A helical minibinder against a LigB family dioxygenase

A tryptophan in a loop is the landmark of this site, lying beside a stretch of leucines and other aromatic residues. The target is a LigB family dioxygenase from Gammaproteobacteria, and the binder is an 88-residue helical minibinder. All structures and outcomes here are model predictions, and experiments could show different effects on binding.

Target sequence: MVMLSECFTCKDNITSLTRMPALFLGHGSPMNVLDDNDYTHAWQRLGEALPRPQAIVAVSAHRYTRGTGVTAMERPQTLHDFGGFPQALYDTHYPAPGSPALAQRLVELLAPVPVALDKEAWGFDHGSWGVLIKMYPNADIPMVQLSVDSTKPAAWHFEVGRKLTTLRDEGGALSSPTPDHYLPLLYVLGAWDGKESITIPTDGIQMGSLSMFSVQVG

Starting binder sequence: MSEEEKRRRRTESTIEFIDELMELLLKVADEAAEENPESPRQIFRIMFILIDKLKEIYSDNPEIQEVLEKRRERVKKRREENEERRRQ

Co-folded model of the target and the binder:
Amino acid sequence: MVMLSECFTCKDNITSLTRMPALFLGHGSPMNVLDDNDYTHAWQRLGEALPRPQAIVAVSAHRYTRGTGVTAMERPQTLHDFGGFPQALYDTHYPAPGSPALAQRLVELLAPVPVALDKEAWGFDHGSWGVLIKMYPNADIPMVQLSVDSTKPAAWHFEVGRKLTTLRDEGGALSSPTPDHYLPLLYVLGAWDGKESITIPTDGIQMGSLSMFSVQVG
Amino acid sequence: MSEEEKRRRRTESTIEFIDELMELLLKVADEAAEENPESPRQIFRIMFILIDKLKEIYSDNPEIQEVLEKRRERVKKRREENEERRRQ
């Protein structure tokens, strides 16, 4: 998903801007970070073709716990939240800046849903950075990562996604990577206005049960 | 708790999730039909893709396979009903 308008305070609406896309991106194997294949080429082309976001909100099912949290630090760490892969993968970093201001904006936007600001413990998991390293290899677009509340029903997640639609008008892209859970897709479909086109930039299976399925709204 | 009890609980949770997800998407398709007749087609397309991916992921779980197949048939029927309304 999503990028942020650089000015929460000076909204450049609209008359000359397009609404930013919302993306559900199956990331497949962590090895896609190092590999060159049809899927990584599709991600590269997607990053080249889309309007460049001012910031990215990444919804991650890799933190699937009670409550909703968002990364709020200036420089979130790169998490190597996988095992049994070559050292080159653990040596890879995606040093995209965080955005404490966007994290605070999300607290306000998602109210009355309680959102905890995480300033120290979390970071960008490989579900997010593993795709973004191909889409935006310079790691120069500010990001925050939003967790998925494991205690909430599907309709609740869809409604949170609906609240995030405002960021799409403010230059924010919504990204929902997933290997094994489709709850992040509900954030993307919630951000859909019912009229925009929906496309499937990638689809397939990688490493058996891993999905490369993706959805683009807008 | 035993490993078998853990597996059973995971199966039950997965089925609950599948049922919630599919019912939500059907409601989204129904609501979208009033706005744009093409929108339900896009939702139905996504639902079939999700069912197929879930059948692959849970290929070794017959309970989940049965739920997914029932969901596929329900989506097919709703799509047919939507197509009939569009022709009228």
């Amino acid at each position: 998903m999503v990028m942020l308008s650089e000015c929460f305070t000076c909204k450049d609406n609209i008359t000359s801007l397009t609404r930013m896309p919302a993306l559900f991106l199956g990331h497949g194997s962590p090895m896609n970070v190092l590999d060159d294949n049809d899927y990584t080429h599709a991600w590269q082309r997607l990053g080249e073709a889309l309007p460049r976001p001012q910031a990215i909100v990444a919804v991650s099912a890799h933190r699937y716990t009670r409550g909703t949290g968002v990364t709020a630090m200036e420089r979130p760490q790169t998490l190597h939240d996988f095992g049994g892969f070559p050292q080159a993968l653990y040596d890879t970093h995606y040093p995209a800046p965080g955005s404490p201001a966007l994290a605070q904006r999300l607290v306000e936007l998602l109210a009355p849903v309680p959102v905890a600001l995480d300033k120290e413990a979390w970071g960008f998991d490989h579900g997010s950075w593993g795709v973004l390293i191909k889409m935006y290899p310079n790691a120069d677009i500010p990001m925050v990562q939003l967790s998925v509340d494991s205690t909430k029903p599907a309709a609740w997640h869809f409604e949170v996604g609906r609240k995030l639609t405002t960021l799409r008008d403010e230059g924010g892209a919504l990204s929902s990577p997933t290997p094994d859970h489709y709850l992040p897709l509900l954030y993307v479909l919630g951000a859909w206005d019912g009229k925009e086109s929906i496309t499937i930039p990638t689809d397939g299976i990688q490493m058996g049960s891993l999905s490369m399925f993706s959805v683009q709204v807008g | 708790m035993s490993e078998e009890e853990k597996r059973r609980r995971r199966t039950e949770s997965t089925i609950e999730f599948i049922d919630e997800l599919m019912e939500l998407l059907l409601k989204v398709a129904d609501e979208a039909a009033e706005e744009n007749p093409e929108s339900p087609r896009q939702i139905f397309r996504i639902m079939f893709i999700l069912i197929d991916k879930l059948k692959e992921i849970y290929s070794d779980n017959p309970e989940i396979q049965e739920v997914l197949e029932k969901r596929r048939e329900r989506v097919k029927k709703r799509r047919e009903e939507n197509e009939e309304r569009r022709r009228q």

The binder's first helix lays F17, L21, L24 and V28 across the target's L183, L186 and F158. Its second runs from the tryptophan, W192, past I198 and F213 to Y182 and D203. Each trial alters the baseline, meaning the best design so far. Substitutions are always in the binder, and the partners they contact belong to the target.

Trial 1. S39→N, early in the second helix, ranks higher than the starting design and becomes the baseline. Both side chains rest against W192, but serine hydrogen-bonds to the backbone of G194, whereas asparagine bonds to that of E196. The longer amide may suit this loop better, although new contacts from the binder's E20 to A154 and I43 to I198 could also contribute.

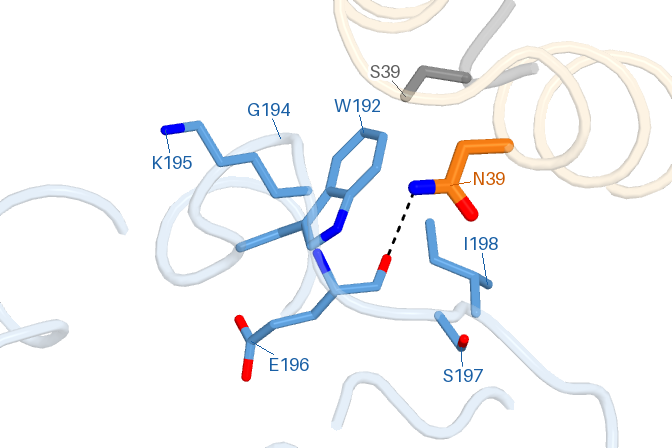
S39→N near W192, G194 and E196, with the old side chain gray, the new one orange and target residues blue. Only one of the repeated predictions is pictured each time, with dashes for its possible hydrogen bonds; the description keeps to bonds found in a majority of the models.

Trial 2. K53→R in the second helix and R79→Y in the third make binding more likely, by the model, and both are carried forward. Arginine preserves the salt bridge to D203 and also lies against I205, while position 79 makes no stable contact before or after. That points to the arginine, but the pair is never separated. The binder's N39 loses its W192 contact and its new hydrogen bond, so neither seems essential.

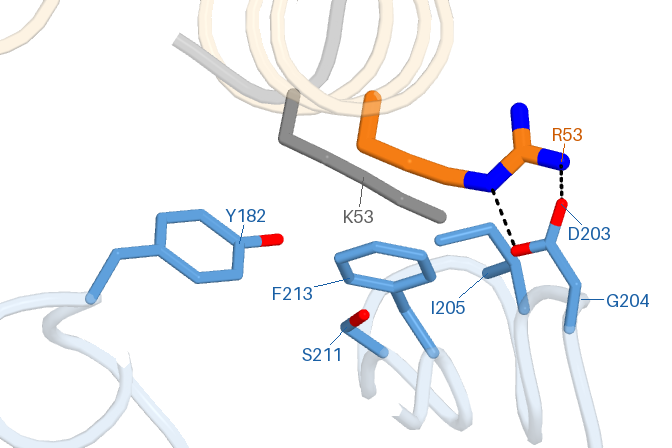
K53→R beside the target's D203 and I205.

Trial 3. With V28→M in the first helix and R45→A in the second, the design ranks far lower. Methionine keeps valine's partners, F158 and W192, and extends to L189. Alanine gives up the I200 contact, which arginine can make with the hydrocarbon part of its chain. Crowding at 28, the gap at 45 or both could be responsible.

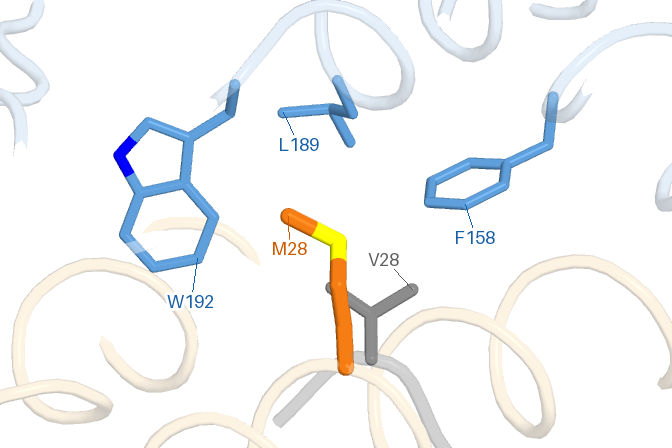
V28→M among the target's F158, L189 and W192.

Trial 4. I49→E, in the second helix, leaves the design far less likely to bind, by the model. Isoleucine offers F213 a purely nonpolar surface. Glutamate still meets F213 and adds I200, but brings a negative charge into that hydrophobic patch and close to D203. Poor solvation and repulsion are plausible costs, and the binder's neighboring R45, I46 and L50 each lose a contact.

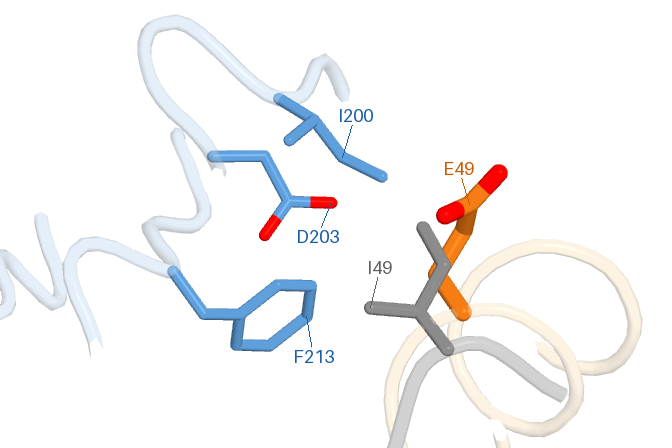
I49→E with the target's I200, D203 and F213.

Trial 5. F17→L ranks lower. This first-helix phenylalanine lies against both Y182 and L183, whereas leucine only grazes L183. Since both residues are hydrophobic, the difference probably comes from the ring's reach and broad, flat face.

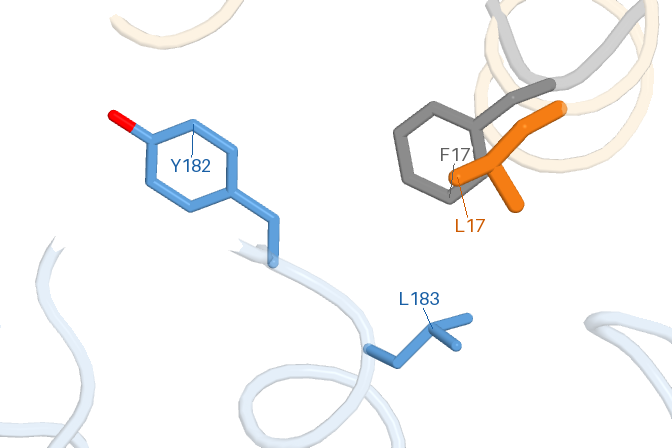
F17→L next to the target's Y182 and L183.

Trial 6. Combining A32→F in the first helix with R45→I in the second lowers the ranking. Phenylalanine adds G194 to alanine's contact with W192, but the binder's V28 leaves W192 and its E35 loses a salt bridge to K195, as though the ring displaces its neighbors. Isoleucine, although hydrophobic, does not hold I200. Either substitution could account for the decline.

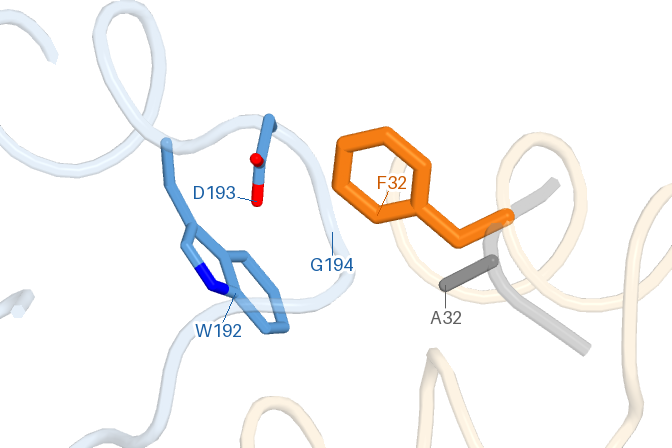
A32→F alongside the target's W192 and G194.

Trial 7. Q42→D and I43→A, adjacent in the second helix, rank far below the baseline. Residue 42 still touches I198 and residue 43 still touches W192, but both are shorter and one is now charged. Thinner coverage of these nonpolar partners is a reasonable explanation, though the two effects cannot be separated. The binder's contacts with K195, I200 and L185 also disappear.

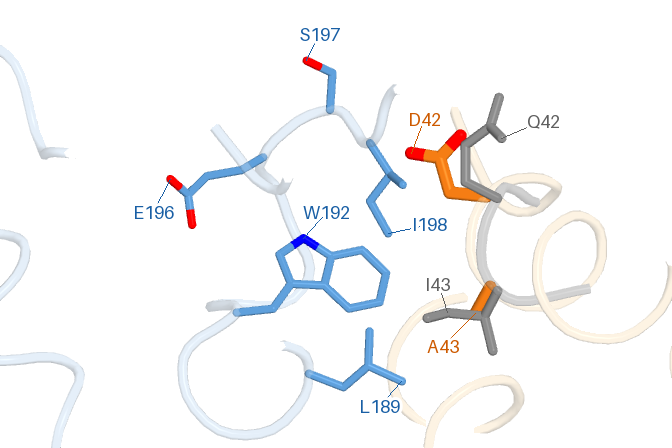
Q42→D and I43→A near the target's W192 and I198.

Trial 8. After E31→Y, in the first helix, the model finds binding less likely. Glutamate only brushes R162, and tyrosine finds no lasting partner. Opposite charges can attract without a close salt bridge, which may be what is lost, but the contacts alone explain little.

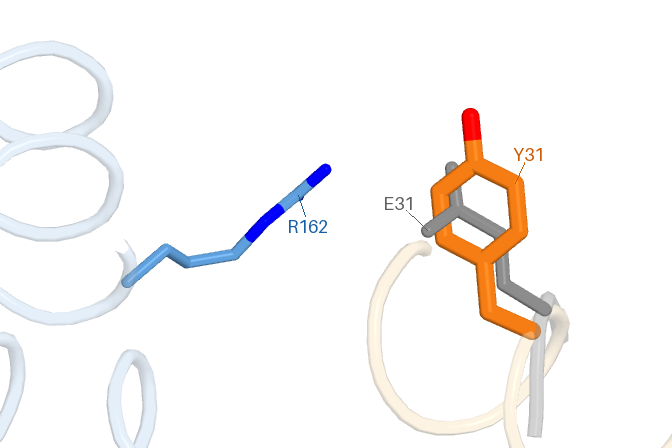
E31→Y and the target's R162.

Trial 9. L21→F ranks about level with the baseline, so the leucine stays. In the first helix, the new ring retains L186 and reaches Y182, while the binder's F17 loses its own contact with Y182. One aromatic seems simply to take over from another, with no net benefit.

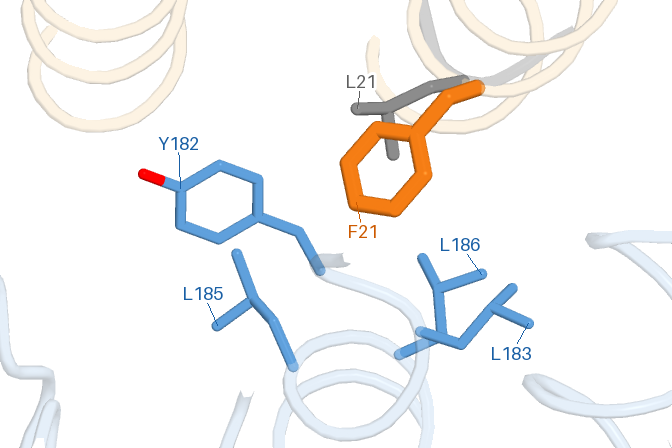
L21→F by the target's Y182 and L186.

Trial 10. F17→K with L25→D, both in the first helix, makes the design far less likely to bind, by the model. Originally F17 covers Y182 and L183, and L25 lightly touches L186 and L189. The variant cannot be placed on the target with confidence, so its contacts are unknown. Charging this nonpolar face is the probable cause, with each substitution's share unresolved.

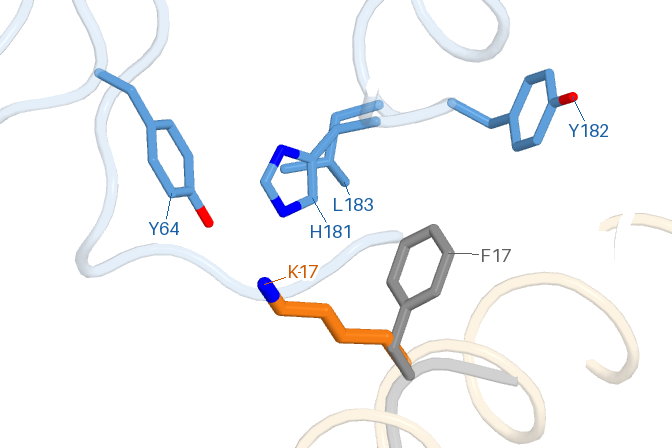
F17→K near the target's Y182 and L183, with the variant laid onto the earlier design's pose.

Trial 11. E35→Q in the first helix, together with R45→S in the second, ranks lower. Glutamine has roughly glutamate's shape but no charge, and the salt bridge to K195 goes. Serine loses I200, as alanine and isoleucine do. Every design that replaces R45 falls back, which suggests its length is useful, but each also carries another substitution.

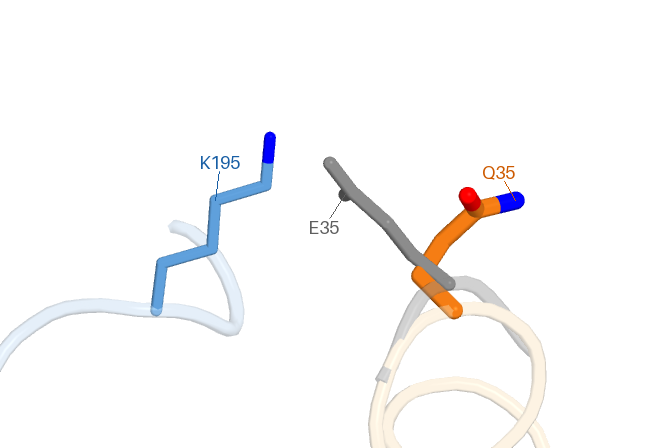
E35→Q opposite the target's K195.

Trial 12. N39→K sends the design far down the ranking. In this baseline, the second-helix asparagine only skims W192, G194 and K195, and lysine skims just G194 and K195. The likelier problem is charge: lysine puts a positive group beside K195, and the binder's E35 loses its salt bridge to that residue.

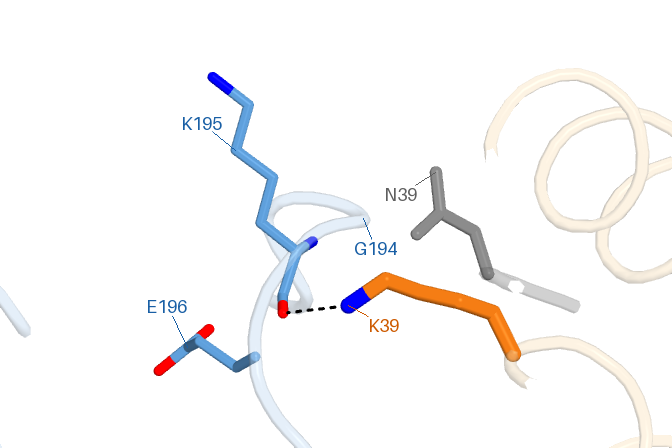
N39→K beside the target's G194 and K195.

Trial 13. The first-helix pair F17→I and E31→D is less likely to bind, by the model. Isoleucine holds neither Y182 nor L183, and aspartate keeps the negative charge but loses the faint contact with R162. Both positions also suffer when changed alone, in trials 5 and 8, so both may contribute here.

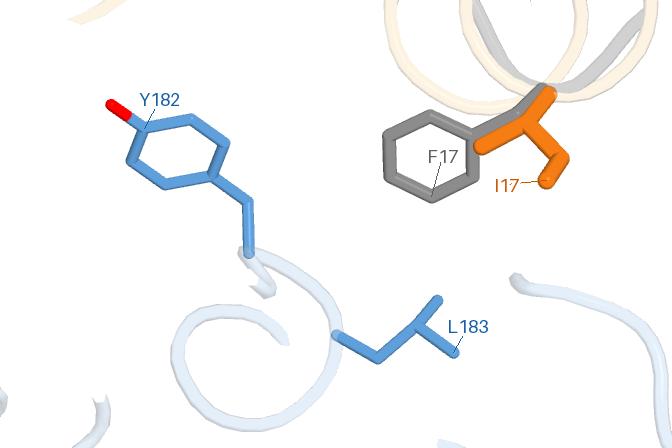
F17→I facing the target's Y182 and L183.

Trial 14. For I46→M, in the middle of the second helix, the ranking is lower. Isoleucine sits against F213 and V215. Methionine keeps V215 but trades F213 for L189, while the binder's R45 and L50 lose I200 and L185. Despite some gains around I198, the flexible chain appears to fit less well than the compact, branched one.

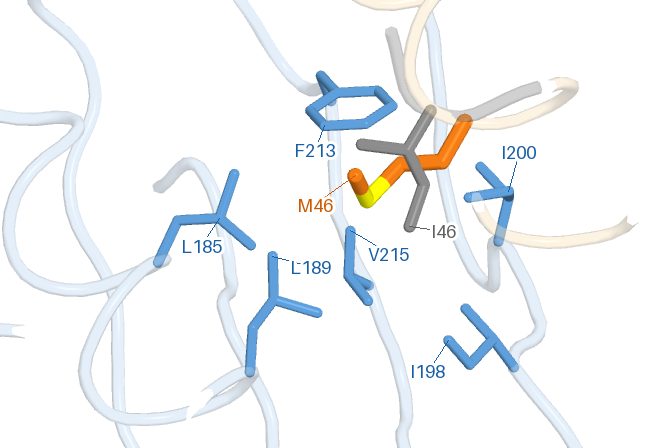
I46→M among the target's L189, F213 and V215.

Trial 15. L50→I and R53→E, both in the second helix, rank higher and form the new baseline. Isoleucine keeps Y182 and F213 but releases L185. Glutamate gives up the D203 salt bridge and even sits near that like charge, yet it hydrogen-bonds to Y182 and S211 and lies against I205 and F213. Those hydroxyl partners may repay the repulsion, and the glutamate of trial 4 has no such bonds. The isoleucine may also share in the gain.

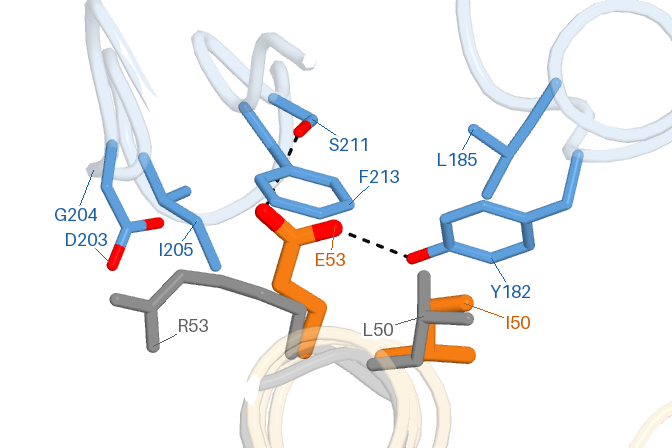
R53→E and L50→I with the target's Y182, D203, S211 and F213.

Trial 16. I49→T with E53→V, on the same helix, leaves the design ranked far lower. Threonine retains F213 but loses the D203 contact and offers less nonpolar surface. Valine touches only S211 and cannot hydrogen-bond through its side chain. Removing the like charge does not rescue the pair, which fits a role for the hydrogen bonds, although the threonine could be costly too.

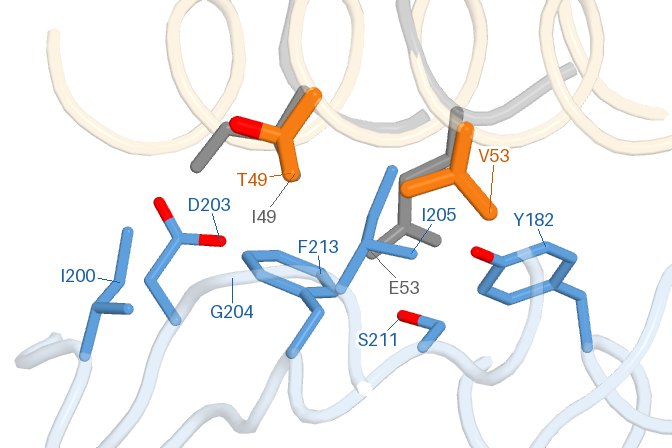
E53→V and I49→T near the target's Y182, D203, S211 and F213.

Trial 17. I57→K, late in the second helix, is more likely to bind, by the model, and is kept. Isoleucine just grazes S209, and lysine comes only into light contact with D180. A positive charge near that aspartate may help, though no salt bridge is seen. Farther away, the binder's A32 and N39 settle against G194 while contacts with I205 are lost, so the cause is uncertain.

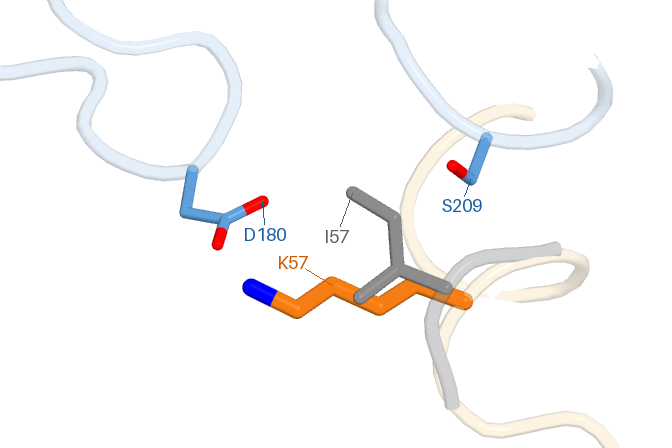
I57→K with the target's D180 and S209.

The design from trial 17 is the best overall, ranking far higher than the start, with a confidently predicted interface. Its net substitutions are S39→N, L50→I, K53→E, I57→K and R79→Y.

Final binder sequence: MSEEEKRRRRTESTIEFIDELMELLLKVADEAAEENPENPRQIFRIMFIIIDELKEKYSDNPEIQEVLEKRRERVKKRYEENEERRRQ

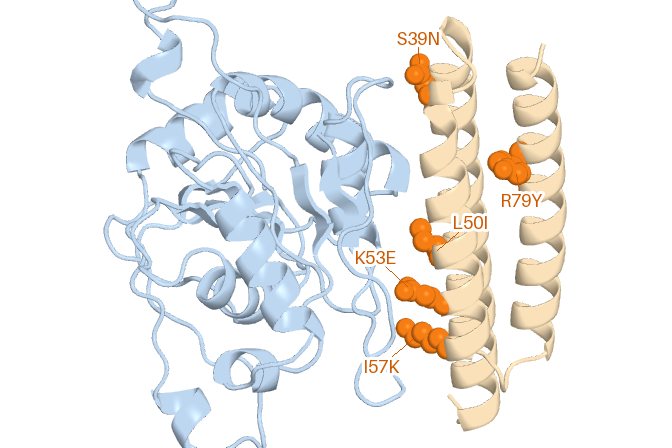
The final complex, with the target pale blue, the binder pale orange and side chains that differ from the start as orange spheres.

Against this target, the predictions favor a hydrophobic center with well-placed polar groups around it. On the binder's first helix, that means phenylalanine at 17 by L183, and leucine or phenylalanine at 21 by Y182 and L186. L24, never varied, covers F158 and L186, and the compact V28 and A32 lie against W192. On the second helix, isoleucines at 43, 46, 49 and 50 cover W192, I198, V215, F213 and Y182, with Q42 bonding to the backbone of I198 and R45 reaching I200.

Around that center, the model prefers glutamates at 31 and 35 toward R162 and K195, a neutral asparagine at 39, and lysine at 57 near D180. Glutamate at 53, bonded to Y182 and S211, is favored in combination with I50. The clearest things to avoid are a negative charge at 49, a positive one at 39, a smaller aliphatic residue at 17 and methionine at 46. Paired substitutions also caution against charging the first helix's nonpolar face, enlarging 28 or 32, and shortening 42, 43 or 45.